Researcher: The surface this nanobody covers is a helical stretch and its neighbouring loops on a bacterial DUF6883 domain-containing protein.

The target sequence is: MPQRLPQPDDLIVEQAKITQYLLDLRHHDGASKARFFMAMGFDANDWQAMAAALLAHGRMRDVVNERRSEFGVKFVVRCALDTPDKKNPCIDSVWIAEGGAAPRLVTAYPHHER

The starting nanobody is: QVQLVESGGGLVQAGGSLRLSCAASGSISDLYSVGWYRQAPGKQRELVAVIFIGIGASYADSVEGRSTISSDNAKNTVYLQLSSLKPEDTAVYYCNAQTGLTLSVDGGKSYWGQGTQVTVSS

Structure prediction before any mutation:
């Protein structure tokens, strides 16, 4: 019984989330994520390829966690991300849906099974 | 405005193969993505495969390893090759084209075909 994000055709990935966070080696909180994703073949100058990979991830992978809050509903989607180097690592992508709006990408990071 | 026409569906035995075609009325090189969805009776429509034009392709787990999505820009057509078909692949298959990354904030447009039936008998 796999769970999917709501409104999966309308997911939002903002350019700045990619160019100023997930693929920005200078970002205080995101540099390690940028090193990971760039090692998998993503390039900040081709941010649309990263957006495409994350959109596919959000639309076709399983929701593994859902938390309701006063600001909306936060979802974690797991696993395989289609990467340019074809290693296709298991990641979490995190999305938030505020007030009935389509989910917007918050962050993404590698997932390691324990 | 983009018009999409699906073809290639039909009745096939389990273990068989089909190639679905999605012919677009305009140039597919101007699109951001073309995806194949399917909807079985009583189920929600699900994304099966998507090609991001000039970027790459992604597949649902249920068809990974037995499907290939590809484009022919000269014919303005996107194909979905399905092999090792199973009865649970029985559905109406729809083609979807998108002109942009996000439909709710940047004004990108989404276009749908009318669907083609695939029936897999055991």
């Amino acid at each position: 019984m796999p769970q999917r994000l709501p409104q999966p055709d309308d997911l939002i990935v903002e350019q700045a989330k990619i160019t100023q966070y997930l693929l920005d080696l200078r970002h205080h909180d995101g540099a390690s994520k940028a090193r990971f994703f760039m090692a998998m073949g993503f390039d900040a100058n081709d941010w649309q390829a990263m957006a495409a990979a994350l959109l596919a991830h959000g639309r076709m992978r399983d929701v593994v966690n859902e938390r309701r809050s006063e600001f909306g509903v936060k979802f974690v989607v797991r696993c395989a991300l289609d990467t340019p180097d074809k290693k296709n690592p298991c990641i979490d992508s995190v999305w938030i849906a505020e007030g009935g709006a389509a989910p917007r990408l918050v962050t993404a990071y590698p997932h390691h099974e324990r | 405005q983009v018009q999409l026409v699906e073809s290639g569906g039909g009745l096939v035995q389990a273990g068989g193969s089909l190639r679905l075609s999605c012919a677009a009325s305009g140039s597919i090189s101007d699109l951001y993505s073309v995806g194949w969805y399917r909807q079985a009776p009583g189920k929600q429509r699900e994304l099966v495969a998507v090609i991001f034009i000039g970027i790459g392709a992604s597949y649902a787990d249920s068809v990974e390893g037995r499907s290939t999505i590809s484009s022919d820009n000269a014919k303005n057509t996107v194909y979905l090759q399905l092999s090792s078909l199973k009865p649970e692949d029985t559905a109406v298959y729809y083609c979807n084209a998108q002109t942009g990354l996000t439909l709710s904030v940047d004004g990108g447009k989404s276009y749908w075909g009318q669907g083609t039936q695939v029936t897999v008998s055991s």

Numbering runs sequentially along each chain, with no antibody scheme. What holds the two together at the outset?

Modeller: All structures and binding effects here are model predictions, with no laboratory measurement behind them. The binder's Tyr32, Phe52, Ile55 and Leu101 meet the target helix between Trp47 and Ala56, while its Leu47 lies against target Arg59 and Met60. Polar contacts reach the target's loop residues Asp9, Arg61 and Asp82.

Researcher: What does S58W do in the binder's CDR2?

Modeller: Computed binding goes down sharply. Ser58 hydrogen-bonds to target Asp82, whereas the tryptophan mutant has no reliable placement. The bulky ring probably cannot fit where a small hydroxyl reaches the carboxylate.

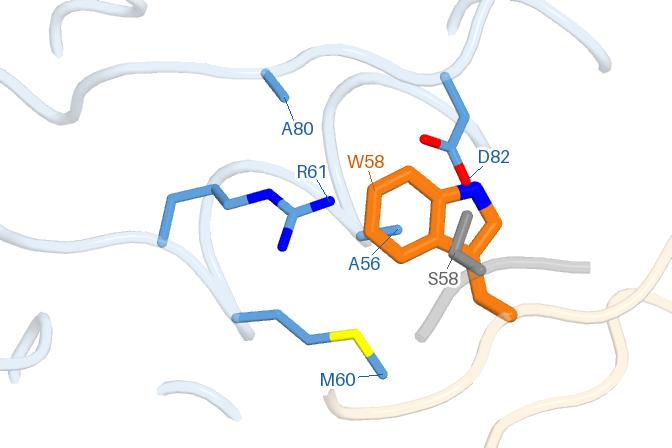
S58W near target Ala56, Met60, Arg61, Ala80 and Asp82, with the old side chain gray, the new one orange and target residues blue. Throughout, dashed lines are the polar contacts of just the one model drawn; some don't hold up in repeat predictions, and the text doesn't count them.

Researcher: And T102S, in CDR3?

Modeller: Predicted binding is stronger, and this mutant becomes the running best. Thr102 rests against target Ile12; serine only grazes Asp10, Leu11 and Ile12. Binder Leu101 loses target Ala51, but Gln98 gains a hydrogen bond to the backbone of target Asp9, and the backbones of Leu103 and Ser104 bond to target Asp10. Removing a methyl group may let CDR3 settle against this loop.

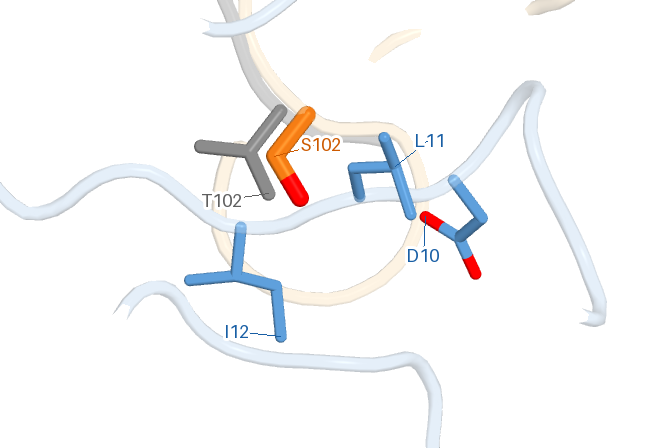
T102S beside target Asp10, Leu11 and Ile12.

Researcher: With Ser102 in place, how does L103V fare?

Modeller: It weakens predicted binding. Leu103 lies against target Asp10 and bonds to it through the backbone; valine keeps neither contact. Binder Tyr32 and Leu101 also leave target Leu55. Branching close to the backbone may make the bonding geometry harder to reach.

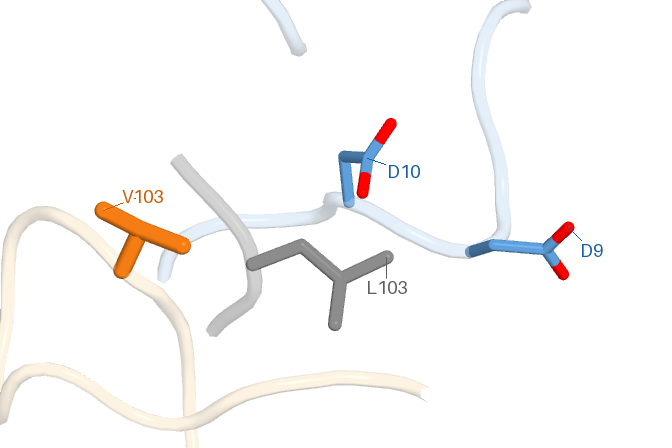
L103V with target Asp9 and Asp10.

Researcher: What about F52E, in CDR2?

Modeller: Predicted binding is far weaker. Phe52 covers target Ala52, Leu55 and Ala56, and with glutamate the complex has no dependable arrangement. Burying a charge against that nonpolar helix face would likely be costly.

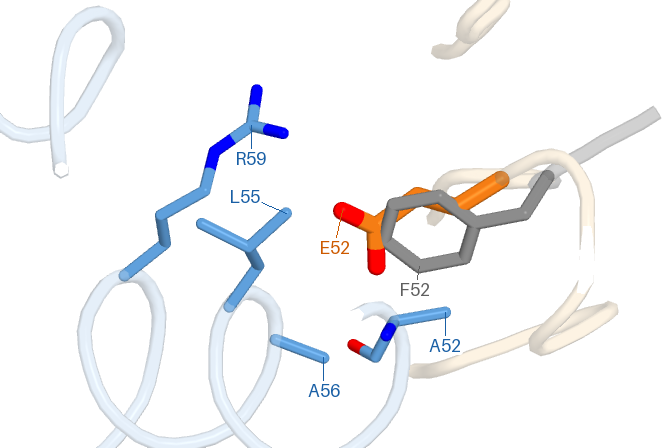
F52E laid onto the earlier pose, with target Ala52, Leu55, Ala56 and Arg59.

Researcher: And V50D, in the same CDR?

Modeller: Computed binding drops steeply. Val50 just brushes target Arg59 and Met60. The aspartate mutant docks differently, with Asp50 touching and hydrogen-bonding to target Ser32. The original interface apparently accommodates a charge here poorly, even near an arginine.

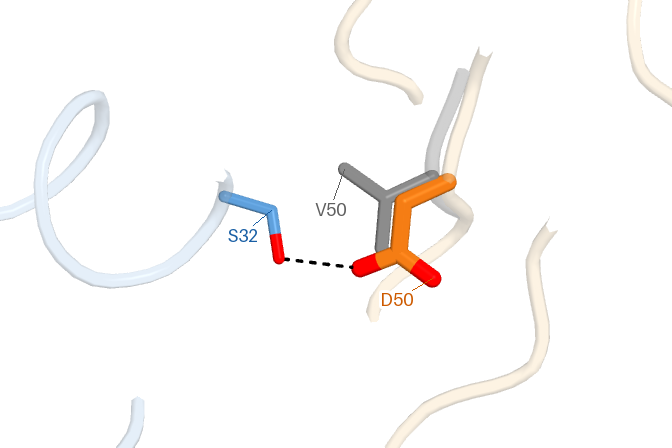
V50D and target Ser32, with the old binder laid onto the new pose.

Researcher: What happens with L101A in CDR3?

Modeller: Predicted binding is about the same, so leucine stays. Its contacts with target Trp47 and Leu55 give way to a backbone hydrogen bond from Ala101 to target Arg59. Binder Tyr37 loses contacts with target Asp9 and Arg59, while Leu103 picks up Asp9. These exchanges may roughly cancel.

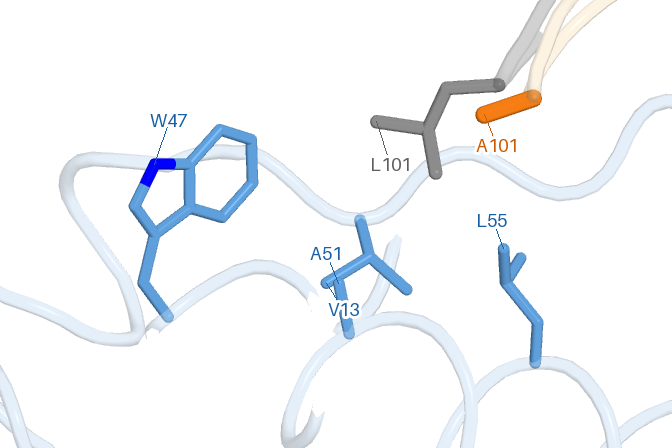
L101A with target Val13, Trp47, Ala51 and Leu55.

Researcher: How about G56S in CDR2?

Modeller: Computed binding goes up, making this the running best. Gly56 has no lasting target contact, and serine only skims target Ala52. So light a touch hardly explains the gain; serine might also restrict the loop's flexibility.

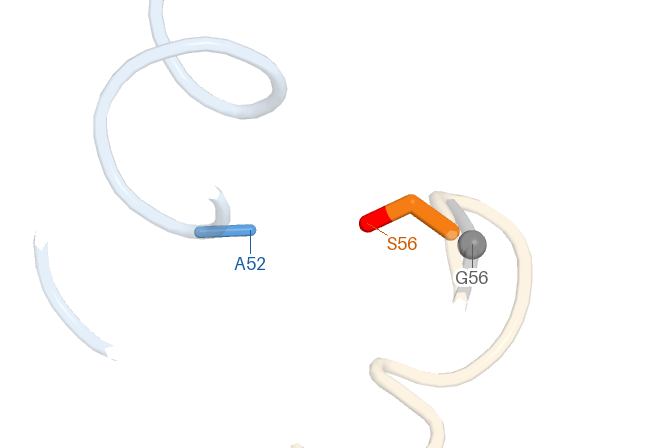
G56S beside target Ala52.

Researcher: Carrying Ser56 and Ser102 forward, what does Y32F do in CDR1?

Modeller: It leaves predicted binding essentially unchanged and is not kept. Either ring sits against target Leu55, so the hydroxyl seems dispensable in this design. A salt bridge appears between binder Arg45 and target Asp9, with no net benefit.

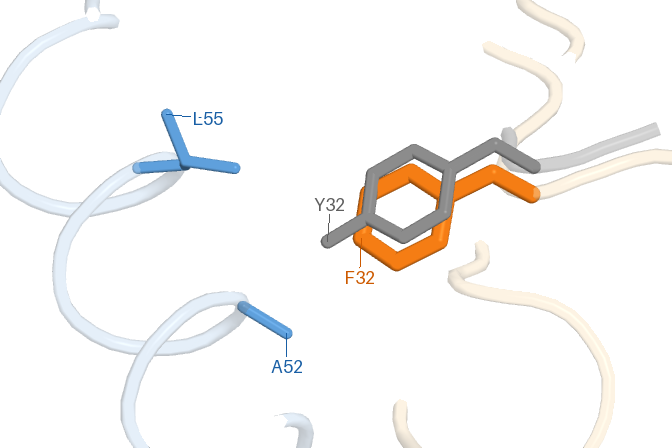
Y32F with target Ala52 and Leu55.

Researcher: And L103G?

Modeller: Predicted binding is weaker. Glycine loses leucine's packing and backbone bond with target Asp10, and binder Ser104 loses its backbone bond there too. Binder Ile55 and Leu101 also shed helix contacts, though the Arg45 bridge to target Asp9 forms. Taken with valine, this suggests that leucine's shape helps position the CDR3 backbone.

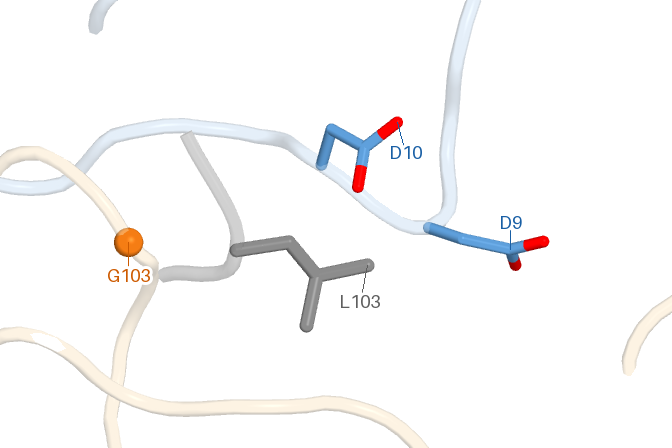
L103G with target Asp9 and Asp10.

Researcher: What of S104G, next door?

Modeller: Computed binding goes down. Ser104 hydrogen-bonds to target Asp10 through both hydroxyl and backbone. Glycine holds no stable contact, and binder Leu103's backbone bond goes as well. The hydroxyl probably helps anchor this whole segment to the carboxylate.

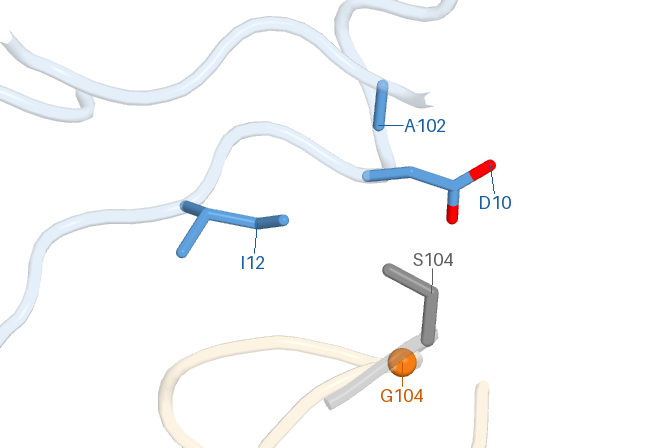
S104G with target Asp10, Ile12 and Ala102.

Researcher: How does Q98E behave, earlier in CDR3?

Modeller: It makes predicted binding much weaker. Gln98 hydrogen-bonds to target Arg59 and the backbone of target Asp9; the mutant's placement is uncertain. Glutamate has a similar shape but cannot donate a hydrogen bond, and it brings negative charge near the target's Asp9 and Asp10. Either could outweigh attraction to the arginine.

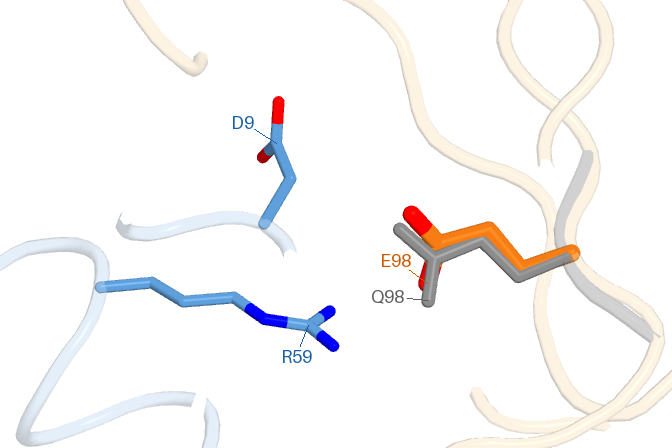
Q98E laid onto the earlier pose, with target Asp9 and Arg59.

Researcher: And V105P, further along CDR3?

Modeller: Computed binding falls. Val105 nestles against target Ile12, while proline makes no sustained contact. Binder Leu103 takes over Ile12, but it and Ser104 lose their backbone bonds to target Asp10, and binder Ile55 leaves target Gln48. Proline's constrained backbone plausibly bends the segment out of register.

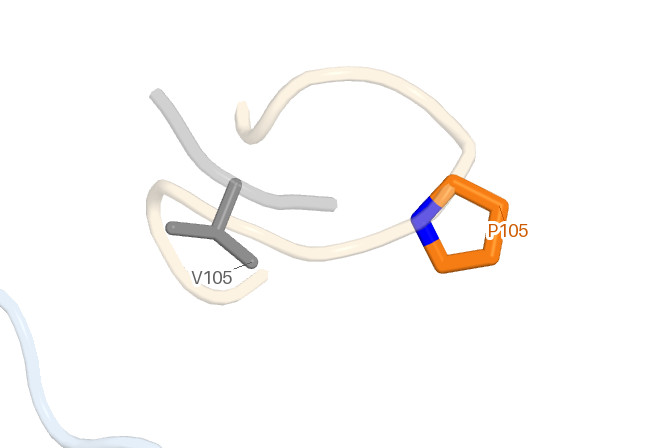
V105P with the old binder laid onto the new pose and no target residue close enough to draw.

Researcher: What does D30S do in CDR1?

Modeller: Predicted binding holds level, and Asp30 stays. Neither side chain has a persistent target contact, which probably explains why removing the charge matters so little.

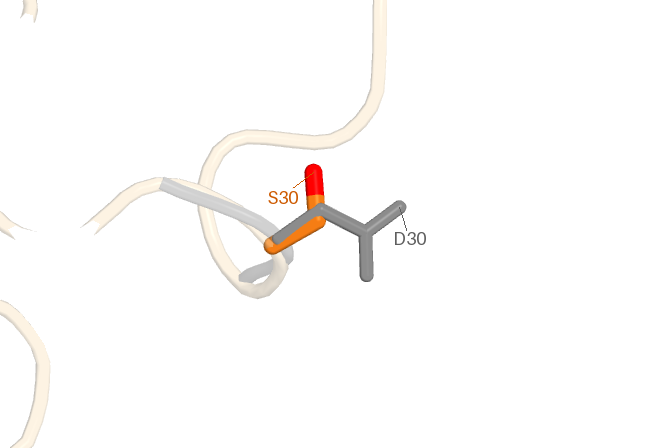
D30S, with no target residue near enough to draw.

Researcher: What about L101E?

Modeller: Computed binding goes down a long way. Leucine's contacts with target Trp47 and Leu55 vanish, and the binder adopts another pose, where Glu101 forms a salt bridge with target Arg67 and a backbone bond to target Tyr109. Since alanine is tolerated, the likely problem is charge beside a hydrophobic patch.

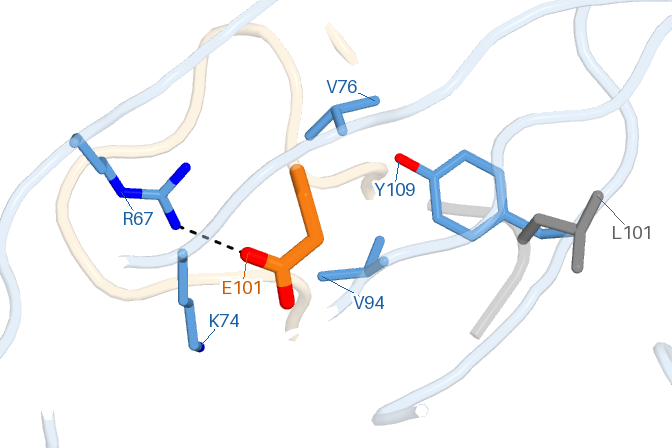
L101E with target Arg67, Lys74, Val76, Val94 and Tyr109, the old binder laid onto the new pose.

Researcher: And Y59H in CDR2?

Modeller: There is no real change in predicted binding, so tyrosine remains. Both residues bond to target Arg61 through their backbone, an interaction that need not depend on which ring is attached.

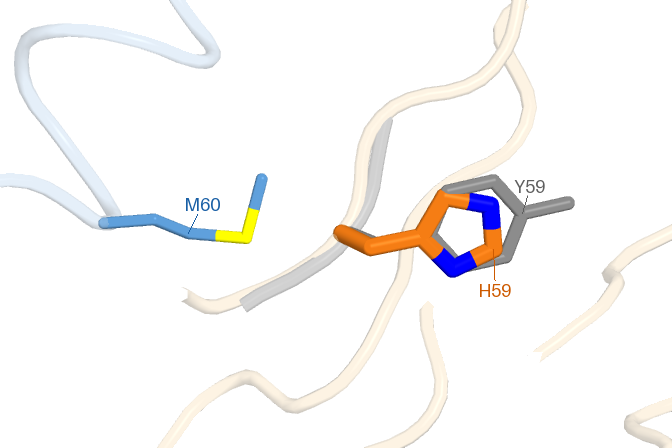
Y59H beside target Met60.

Researcher: How does T99P fare in CDR3?

Modeller: Predicted binding is much weaker. Neither residue at 99 has a regular target contact, yet the pose shifts. Binder Tyr32 moves to target Gln48 and Ala52, both it and Leu101 leave target Leu55, and Leu103 loses its backbone bond to target Asp10. Proline probably distorts the base of CDR3, displacing the residues that do touch.

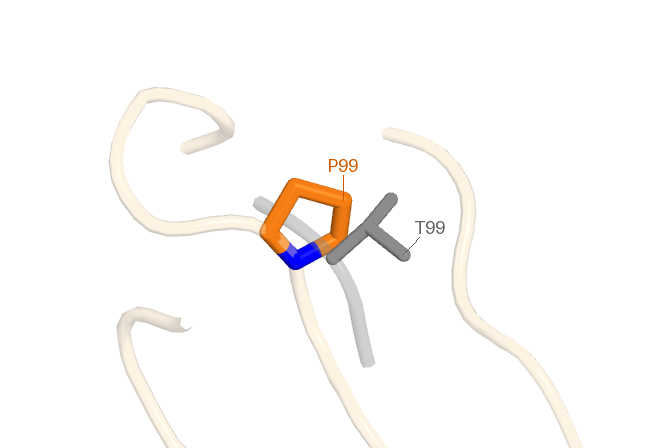
T99P, with no target residue within drawing range.

Researcher: What happens with F52Y?

Modeller: Computed binding stays much as it is, and Phe52 is retained. Tyrosine still covers target Ala52 and Leu55, trading the Ala56 contact for a hydrogen bond to target Arg59. The shared ring seems to do the main work.

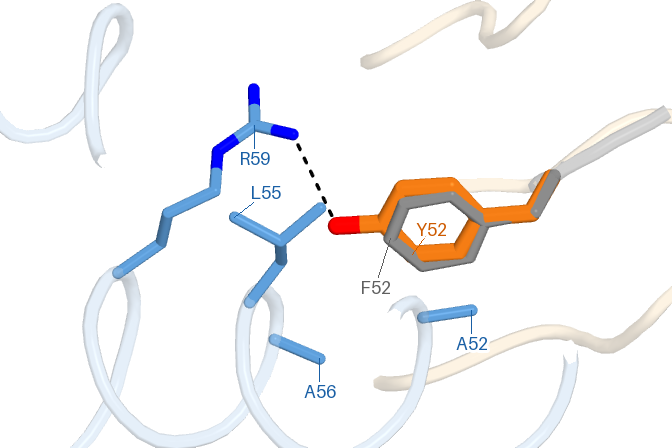
F52Y with target Ala52, Leu55, Ala56 and Arg59.

Researcher: And Q98N?

Modeller: Predicted binding weakens. Asparagine loses glutamine's bonds to target Arg59 and the Asp9 backbone, and binder Ser104's side-chain bond to target Asp10 disappears. The amide is the same but the chain is a carbon shorter, so reach appears to matter along with the chemistry that glutamate alters.

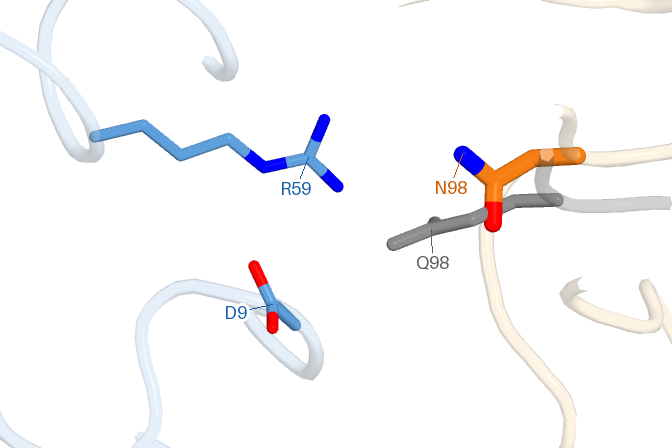
Q98N with target Asp9 and Arg59.

Researcher: What does F52V do?

Modeller: Computed binding goes down. Valine keeps target Ala52 but loses Leu55 and Ala56, and binder Tyr32 also comes off target Leu55. Alongside tyrosine and glutamate, this suggests the site needs a broad ring, with hydrophobicity alone falling short.

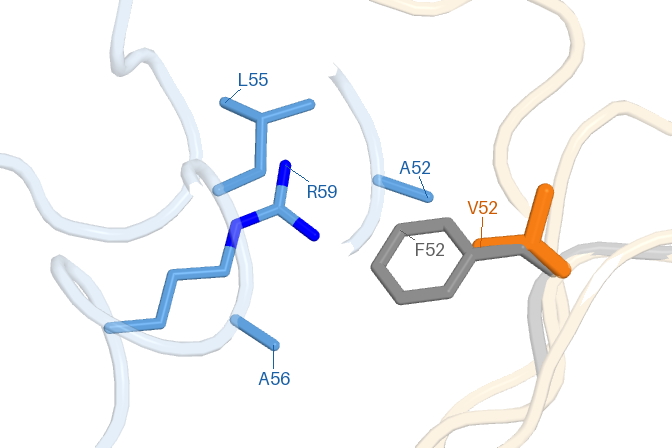
F52V with target Ala52, Leu55, Ala56 and Arg59.

Researcher: Which design is best overall?

Modeller: The G56S/T102S mutant. Its predicted binding is far stronger than the starting nanobody's, and its interface is modelled with confidence.

Its sequence is: QVQLVESGGGLVQAGGSLRLSCAASGSISDLYSVGWYRQAPGKQRELVAVIFIGISASYADSVEGRSTISSDNAKNTVYLQLSSLKPEDTAVYYCNAQTGLSLSVDGGKSYWGQGTQVTVSS

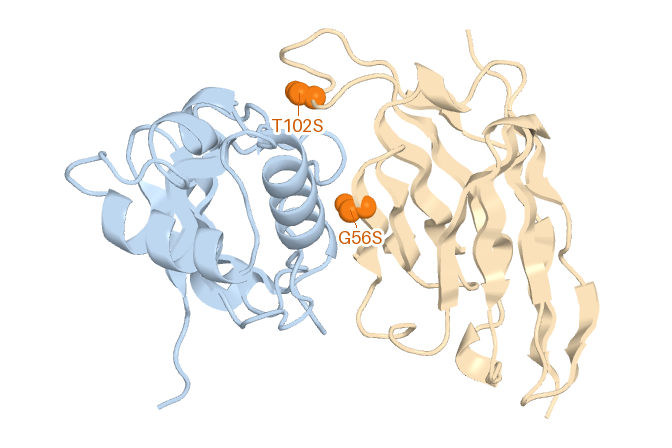
The final complex, with the target pale blue, the binder pale orange and the side chains that differ from the start as orange spheres.

Researcher: So what does this target want from a binder?

Modeller: On the target's helix, the predictions favor an aromatic ring at binder position 52, covering Ala52 and Leu55. Either Tyr or Phe serves at binder position 32, and Leu or Ala at 101. Serine is preferred to glycine at 56, for reasons that remain unclear.

Along the target's Asp9 to Ile12 loop, they favor a precisely placed CDR3: the long neutral amide of Gln98, a small Ser102, Leu103 and Ser104 bonding to target Asp10, and Val105 against target Ile12. Elsewhere, binder Ser58 suits target Asp82, while the backbone at 59 holds target Arg61 with either Tyr or His. Binder Tyr37, Leu47, Ile55 and Asp61 also contact the target, but no substitution tests them.

The predictions disfavor negative charge at binder positions 50, 52, 98 and 101, tryptophan's bulk at 58, proline at 99 or 105, and shorter side chains at 52, 98, 103 and 104.